Antibody replacements against the LIM domain of Prickle-like protein 2

The surface this antibody Fv covers is a patch of short strands, loops and the edge of a helix on a LIM zinc-binding domain of human Prickle-like protein 2. It mixes nonpolar, polar and charged residues.

Target sequence: EYCDTCAQHIGIDQGQMTYDGQHWHATETCFCCAHCKKSLLGRPFLPKQGQIFCSRACSAGEDPN

Starting design: VH: EVQLVESGGGLVQPGGSLRLSCAASGFTFSEYEMNWVRQAPGKGLEWVGQIQNLYGIITTHYAESVKGRFTISRDDSKNSLYLQMNSLKTEDTAVYYCARLPGWILGSEHYWGQGTTVTVSS VL: DIVMTQTPLSLSVTPGQPASISCKSSQSLLSDGFGDLLNWVLQKPGQSPQRLIYEASFRDSGVPDRFSGSGSGTDFTLKISRVEAEDVGVYYCMQILSLPTFGQGTKLEIK

Modelled complex:
Amino acid sequence: EYCDTCAQHIGIDQGQMTYDGQHWHATETCFCCAHCKKSLLGRPFLPKQGQIFCSRACSAGEDPN
Amino acid sequence: EVQLVESGGGLVQPGGSLRLSCAASGFTFSEYEMNWVRQAPGKGLEWVGQIQNLYGIITTHYAESVKGRFTISRDDSKNSLYLQMNSLKTEDTAVYYCARLPGWILGSEHYWGQGTTVTVSS
Amino acid sequence: DIVMTQTPLSLSVTPGQPASISCKSSQSLLSDGFGDLLNWVLQKPGQSPQRLIYEASFRDSGVPDRFSGSGSGTDFTLKISRVEAEDVGVYYCMQILSLPTFGQGTKLEIK
């Protein structure tokens, strides 16, 4: 499997997040909001159009408030 | 089309055991936390517990009224959710629903099964 | 646990008239980034529950616009602008900020 953020292979000994056929390293830099880059580890996230976001504001391209 | 189908309900004596199953289809089951919710005859909805997969670690949570007696498990290879009920009491009599409720993946839809009836009576 | 308290517990409404249901939570339901994590759920007679409103004010797909949710923090309201016969059932508020909990339910009847 390849990480959707960094495009590098996810090794068998590395943590992995998966959603809707997408894969990410379970790291703060790879599993993060597509807009503001805040880590989504241990947090609810919003999937939208093939990307993941930490808030509805970020999913709309707005600054977090 | 998303479907959740509960089974395994029936009549059992107090102190007995019963195992409920929920067959899921139409979504990637392993990605979602799953819940059991029950409804006693003529009463409101009561959350029973949930099971989630967090970083490959299965985590369960239970309502205080069932803690220590009920165990939730899942088999992601079979798209199945289970509720093992032990030391059953008459107050556990209810319709039991399997439910996908939003939590981890926000914006996703709720889905509820049709329920399976558990009757605890001598 | 977050305690959810609904009022009234029973409501009898003339068809075409409005209805209003209140829900109070024992603590704020405001989340970091996703508004108030308060749902309204309807259970029609003989049916499984179904969600009407999520995040306090967003209508679920297929829900008529005569249903509206409002409120924030600890105080929330579901309004039906013109009650129809198909609206009978029991309405629950539920929170998902933490482990889910439900209000007691409000039974809506047509008089």

Every structure here is a prediction, and each effect on binding is estimated from the modelled interface rather than measured. Numbering runs sequentially along each chain, and antibody residues are labelled heavy or light. Each trial is compared with the parent, the best design so far. The first parent is the starting design, which has no reliable placement on the target.

1. The heavy chain takes Y to F at position 55 in CDR-H2, with L to F at position 106 and H to F at position 110 in CDR-H3. Predicted affinity decreases. The replacements remove polar groups and add aromatic bulk, but neither design docks convincingly, so contacts cannot explain the loss. The parent stays.

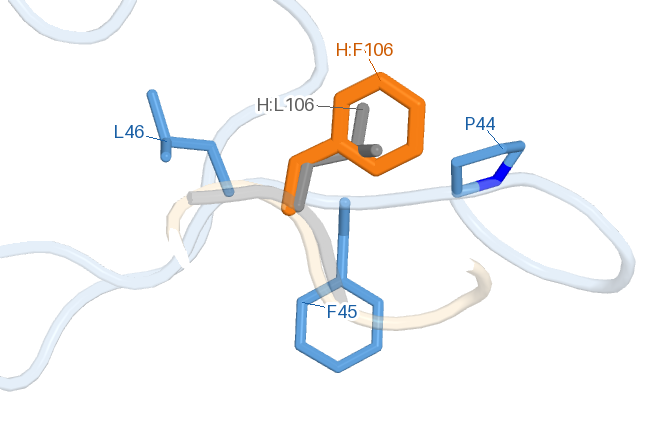
Heavy L to F at position 106 is shown with the old side chain gray, the new one orange, and target P44, F45 and L46 blue. Only one of the repeated predictions is pictured each time, with dashes for its possible hydrogen bonds; only those that persist from model to model count as bonds in the text.

2. Heavy Y to V at position 55 and L to Y at position 106 accompany light E to Q at position 55 in CDR-L2. Again predicted affinity decreases, and the set is dropped. One heavy loop loses a ring, another gains one, and the light chain gives up a negative charge. The complex remains too uncertain to show which matters.

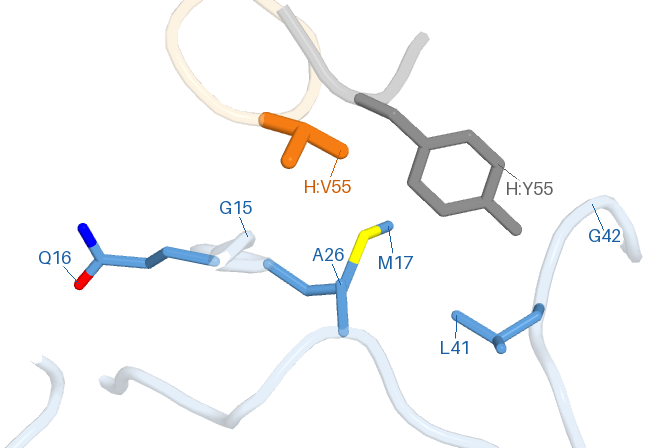
Heavy Y to V at position 55 appears with target M17, A26, L41 and G42.

3. The heavy chain receives Y to V at position 55, W to M at position 104 and I to R at position 105. Predicted affinity is about the same. CDR-H3 gains flexible side chains and a positive charge without finding a dependable binding position, and the starting design remains the parent.

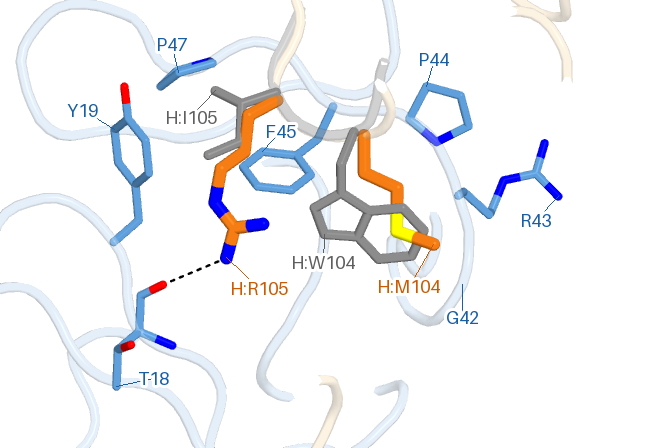
Heavy W to M at position 104 and I to R at position 105 are drawn with target Y19, P44, F45 and P47.

4. Heavy E to D at position 31 and Y to H at position 32, both in CDR-H1, join heavy W to R at position 104. Predicted affinity increases, making this the parent. A credible complex now emerges: heavy D31 rests against target Y19 and hydrogen-bonds to the backbone of target D20, while heavy H32 grazes target Y19. Heavy R104 forms a backbone-to-backbone hydrogen bond with target F45. That bond does not use the arginine side chain, and no single replacement can take the credit.

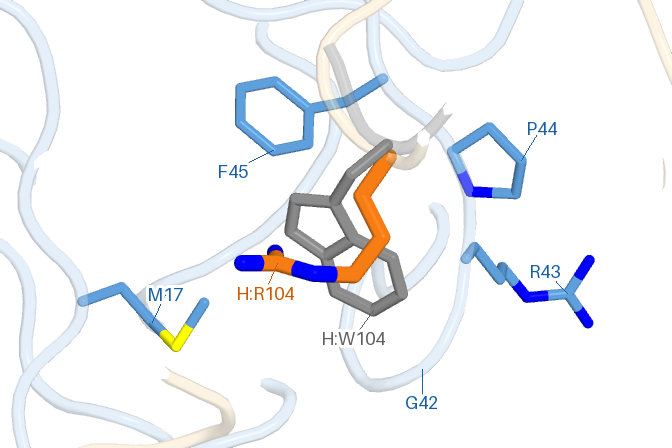
Heavy W to R at position 104 is shown with target M17, R43, P44 and F45.

5. The only replacement is light G to D at position 33 in CDR-L1, and predicted affinity decreases. Light G33 bonds through its backbone to the backbone of target R56, whereas the aspartate variant cannot be placed reliably. Glycine permits unusual backbone angles, so the loop may need that freedom in this particular parent, which is retained.

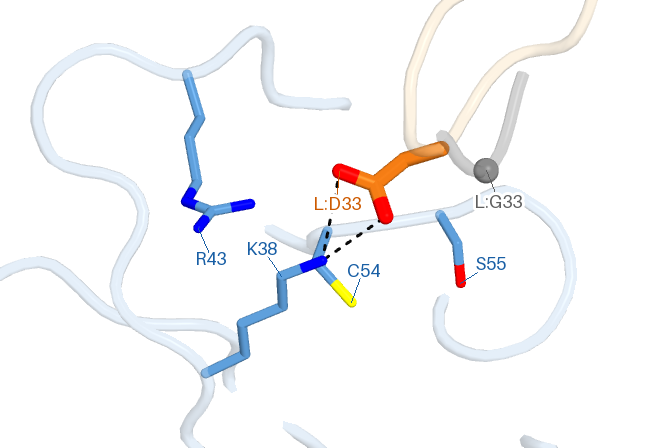
Light G to D at position 33 appears with target K38, R43, C54 and S55.

6. Heavy R to G at position 104 and G to D at position 107 come with light F to R at position 58. The result is a decrease in predicted affinity, so the parent stands. Beforehand, heavy R104 bonds to the backbone of target F45, heavy G107 brushes target L46, and light F58 has no consistent contact. Afterward the docking is uncertain. Glycine at heavy 104 might loosen CDR-H3, but its effect is not isolated.

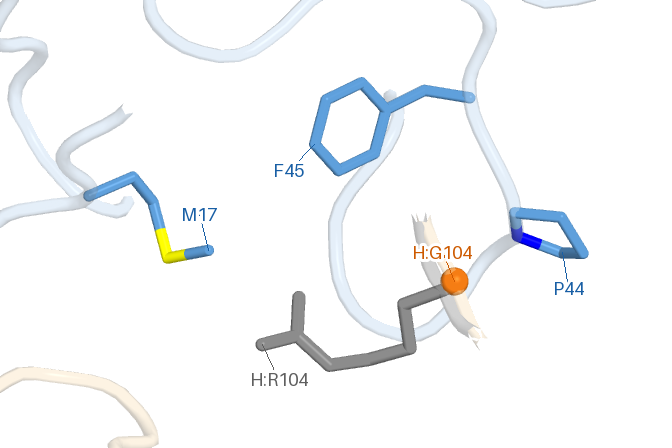
Heavy R to G at position 104 is drawn with target M17, P44 and F45.

7. The heavy chain takes D to E at position 31, L to I at position 106 and G to D at position 107. Predicted affinity increases, and all three are carried forward. Heavy E31 preserves the contacts with target Y19 and D20. Heavy I106 keeps leucine's backbone bond to target F45 and extends its packing from target P44 to F45 and L46. Heavy D107 lies against target L46 and adds a salt bridge to target R56. Isoleucine's preference for extended backbones and the new charge pair could both contribute.

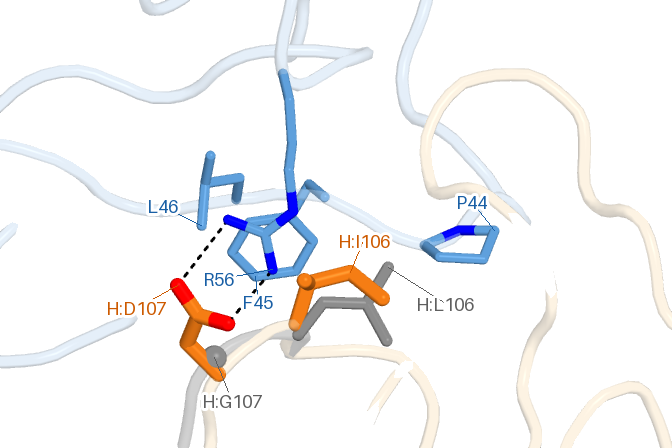
Heavy L to I at position 106 and G to D at position 107 appear with target P44, F45, L46 and R56.

8. Heavy Y to G at position 55 and D to G at position 107 are combined with light G to D at position 33. Predicted affinity hardly changes, and the parent is kept. Heavy 55 trades its packing on target M17, A26 and L41 for glancing contacts, and heavy 107 lets go of target L46 and R56. Light D33 lacks glycine's bond to target R56 but meets target S55 and takes over light D32's salt bridge to target K38. These contacts do not readily explain the even outcome. Compared with trial 5, it suggests that a replacement's effect depends on the surrounding sequence.

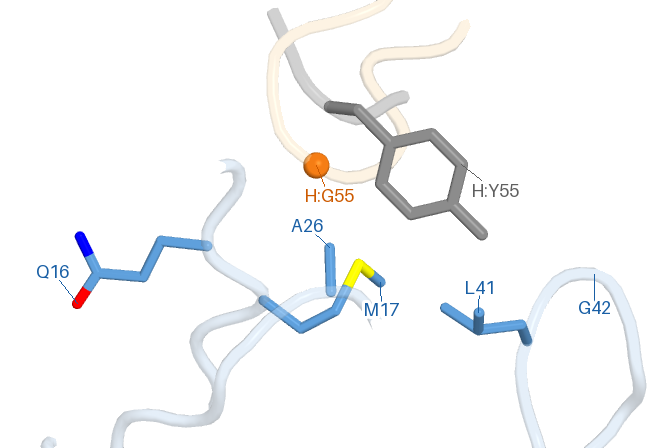
Heavy Y to G at position 55 is shown with target M17, A26 and L41.

9. With heavy E to H at position 31, heavy D to E at position 107 and light D to E at position 32, predicted affinity probably decreases. Heavy H31 still engages target Y19 and D20, light E32 retains the salt bridges to target K38 and R43, and heavy R104 gains contact with target R43. Heavy E107, however, leaves target L46 and R56 and only skims target Y19. The longer acid may fit that spot less well despite its identical charge. The parent is unchanged.

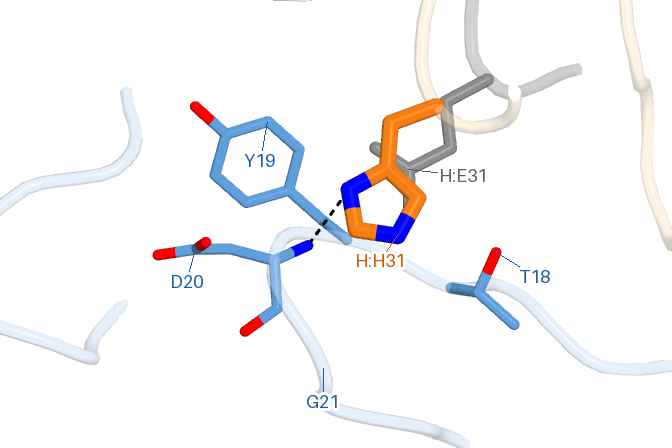
Heavy E to H at position 31 is drawn with target T18, Y19, D20 and G21.

10. Heavy E to L at position 31 and R to H at position 104 accompany light F to W at position 58. Predicted affinity decreases, and none is kept. Heavy L31 lies against target T18 and Y19 but loses the hydrogen bond to target D20. Heavy H104 keeps the backbone bond to target F45 and adds packing there, while light W58 stays disengaged. Heavy Y55 also gains packing with target G42, and light E55 with target R56. The lost polar contact may outweigh these additions.

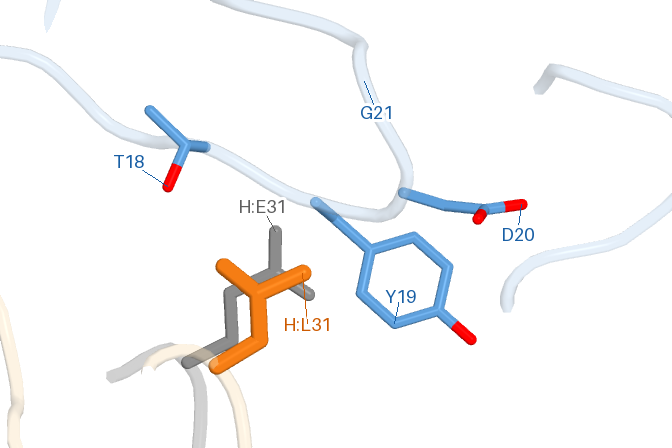
Heavy E to L at position 31 appears with target T18, Y19, D20 and G21.

11. Heavy Y to L at position 55 joins light G to T at position 33 and light Y to F at framework position 54. Predicted affinity decreases sharply, leaving the parent in place. Heavy L55 merely grazes target Q16 and M17. Light T33 exchanges the backbone bond to target R56 for one to target C54 and touches target S55, while light 54 still only brushes target R56. Light D32 loses target K38 and light F34 loses target R56, although heavy E31 and light F58 gain contacts. A disturbed CDR-L1 may contribute, since trial 8 tolerates losing the heavy Y55 ring.

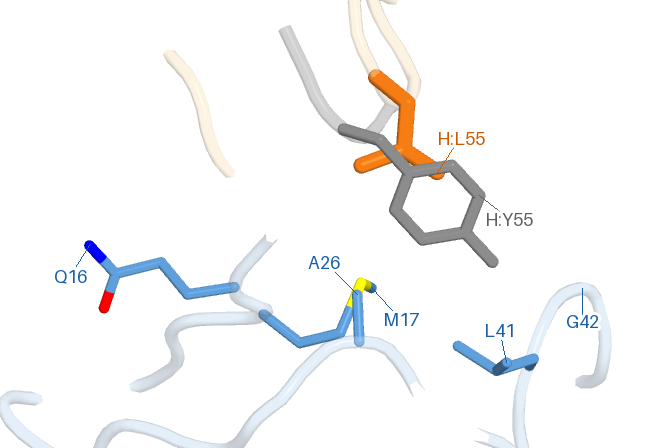
Heavy Y to L at position 55 is shown with target Q16, M17, A26 and L41.

12. The heavy chain receives E to W at position 31, Y to V at position 55 and D to Y at position 107. A large decrease in predicted affinity follows, and the set is discarded. Bulky rings displace the acids that engage target D20 and R56, and the ring against target M17, A26 and L41 disappears. Crowding and lost charge pairing are plausible causes, but no trustworthy complex remains to inspect.

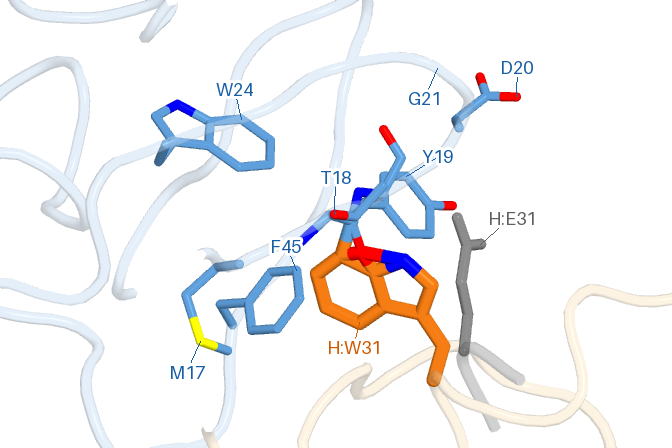
Heavy E to W at position 31 is drawn with target T18, Y19, D20 and W24.

13. Heavy G to M at position 103 and R to N at position 104 come with light F to W at position 34. Here predicted affinity decreases, so the parent holds. Heavy 103 still skims target P44, and heavy N104 preserves the backbone bond to target F45. Light W34 covers the same residues as phenylalanine, target P44 to L46 and C54 to R56, and adds hydrogen bonds to the backbone of target P44 and C54. The contacts leave the loss unexplained.

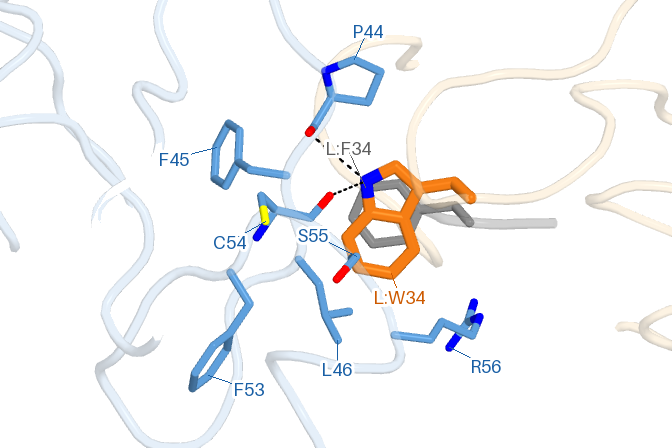
Light F to W at position 34 appears with target P44, F45, L46, C54 and R56.

14. Light F to R at position 58 is tried alone. Predicted affinity increases, and this becomes the parent. Where phenylalanine makes no lasting contact, light R58 lies against target R56, bringing like charges together. Arginines can stack their flat guanidinium groups, and nearby antibody acids may offset the repulsion. The same replacement belongs to the losing set in trial 6, so a combined result need not apply to each member.

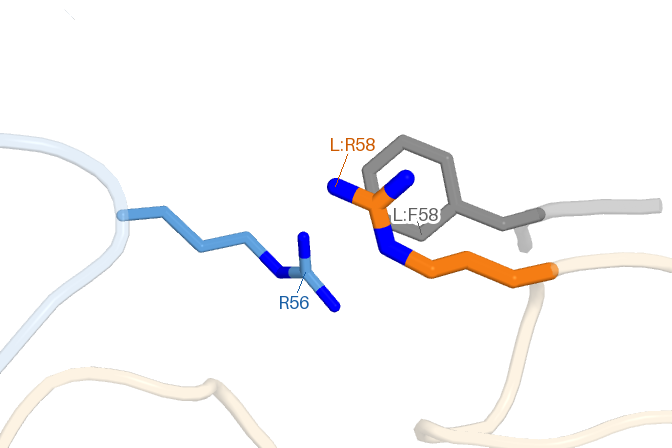
Light F to R at position 58 is shown with target R56.

15. Light F to Y at position 34 leaves predicted affinity essentially level. Tyrosine keeps most of the ring's packing and hydrogen-bonds to the backbone of target L46, F53, C54 and S55, but loses target F45. Heavy E31 also loses target T18, heavy Y55 loses target A26, and light D32 loses its salt bridge to target R43. Gains and losses may cancel, and phenylalanine stays.

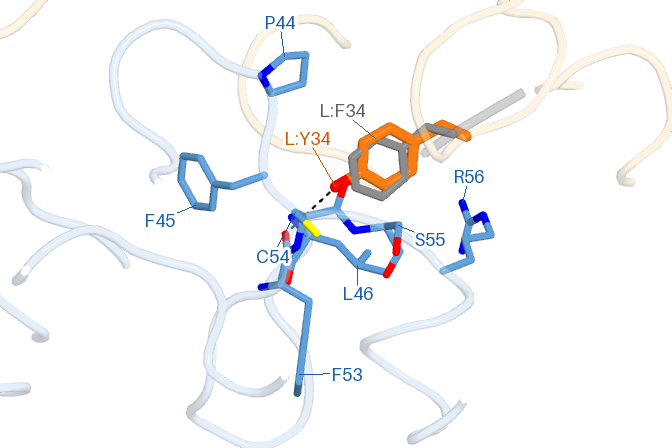
Light F to Y at position 34 is drawn with target L46, F53, C54 and S55.

The best design overall comes from trial 14. It differs from the start by heavy H32, R104, I106 and D107 and light R58. Its predicted affinity is far higher than the starting design's, and its interface is modelled with moderate confidence.

Final design: VH: EVQLVESGGGLVQPGGSLRLSCAASGFTFSEHEMNWVRQAPGKGLEWVGQIQNLYGIITTHYAESVKGRFTISRDDSKNSLYLQMNSLKTEDTAVYYCARLPGRIIDSEHYWGQGTTVTVSS VL: DIVMTQTPLSLSVTPGQPASISCKSSQSLLSDGFGDLLNWVLQKPGQSPQRLIYEASRRDSGVPDRFSGSGSGTDFTLKISRVEAEDVGVYYCMQILSLPTFGQGTKLEIK

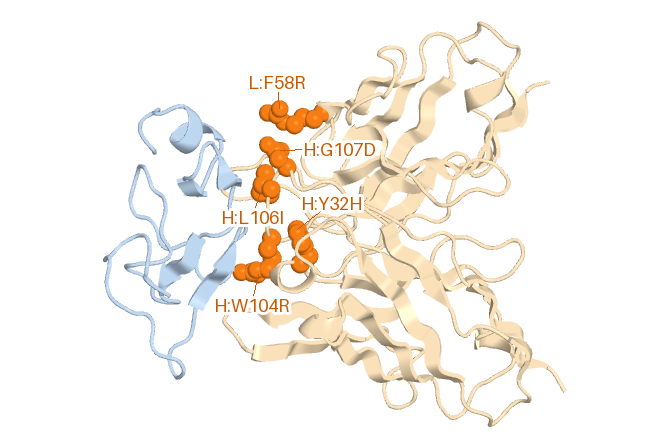
The whole final complex shows the target in pale blue, the antibody in pale orange, and side chains that differ from the start as orange spheres.

The predictions favor a CDR-H3 that bonds to the backbone of target F45 through heavy 104 and 106, with nonpolar side chains at heavy 105 and 106 covering target Y19 and P44 to P47. Alongside, an acid at heavy 31 meets target Y19 and D20, and heavy Y55 covers the patch around target M17 and L41, though that ring is not always required. Phenylalanine or tyrosine suits light 34. The target's basic residues are best matched by acids, with light D32 facing target K38 and R43, and heavy D107 and light E55 facing target R56. Arginine at light 58, also against target R56, gives the only predicted gain traced to a single replacement.

The predictions lean against glycine at heavy 104, large nonpolar residues at heavy 31, longer side chains at heavy 107 and replacing light G33, although most of that evidence comes from combined replacements. They favor preserving the existing backbone bonds and charge pairs over simply adding bulk or contacts.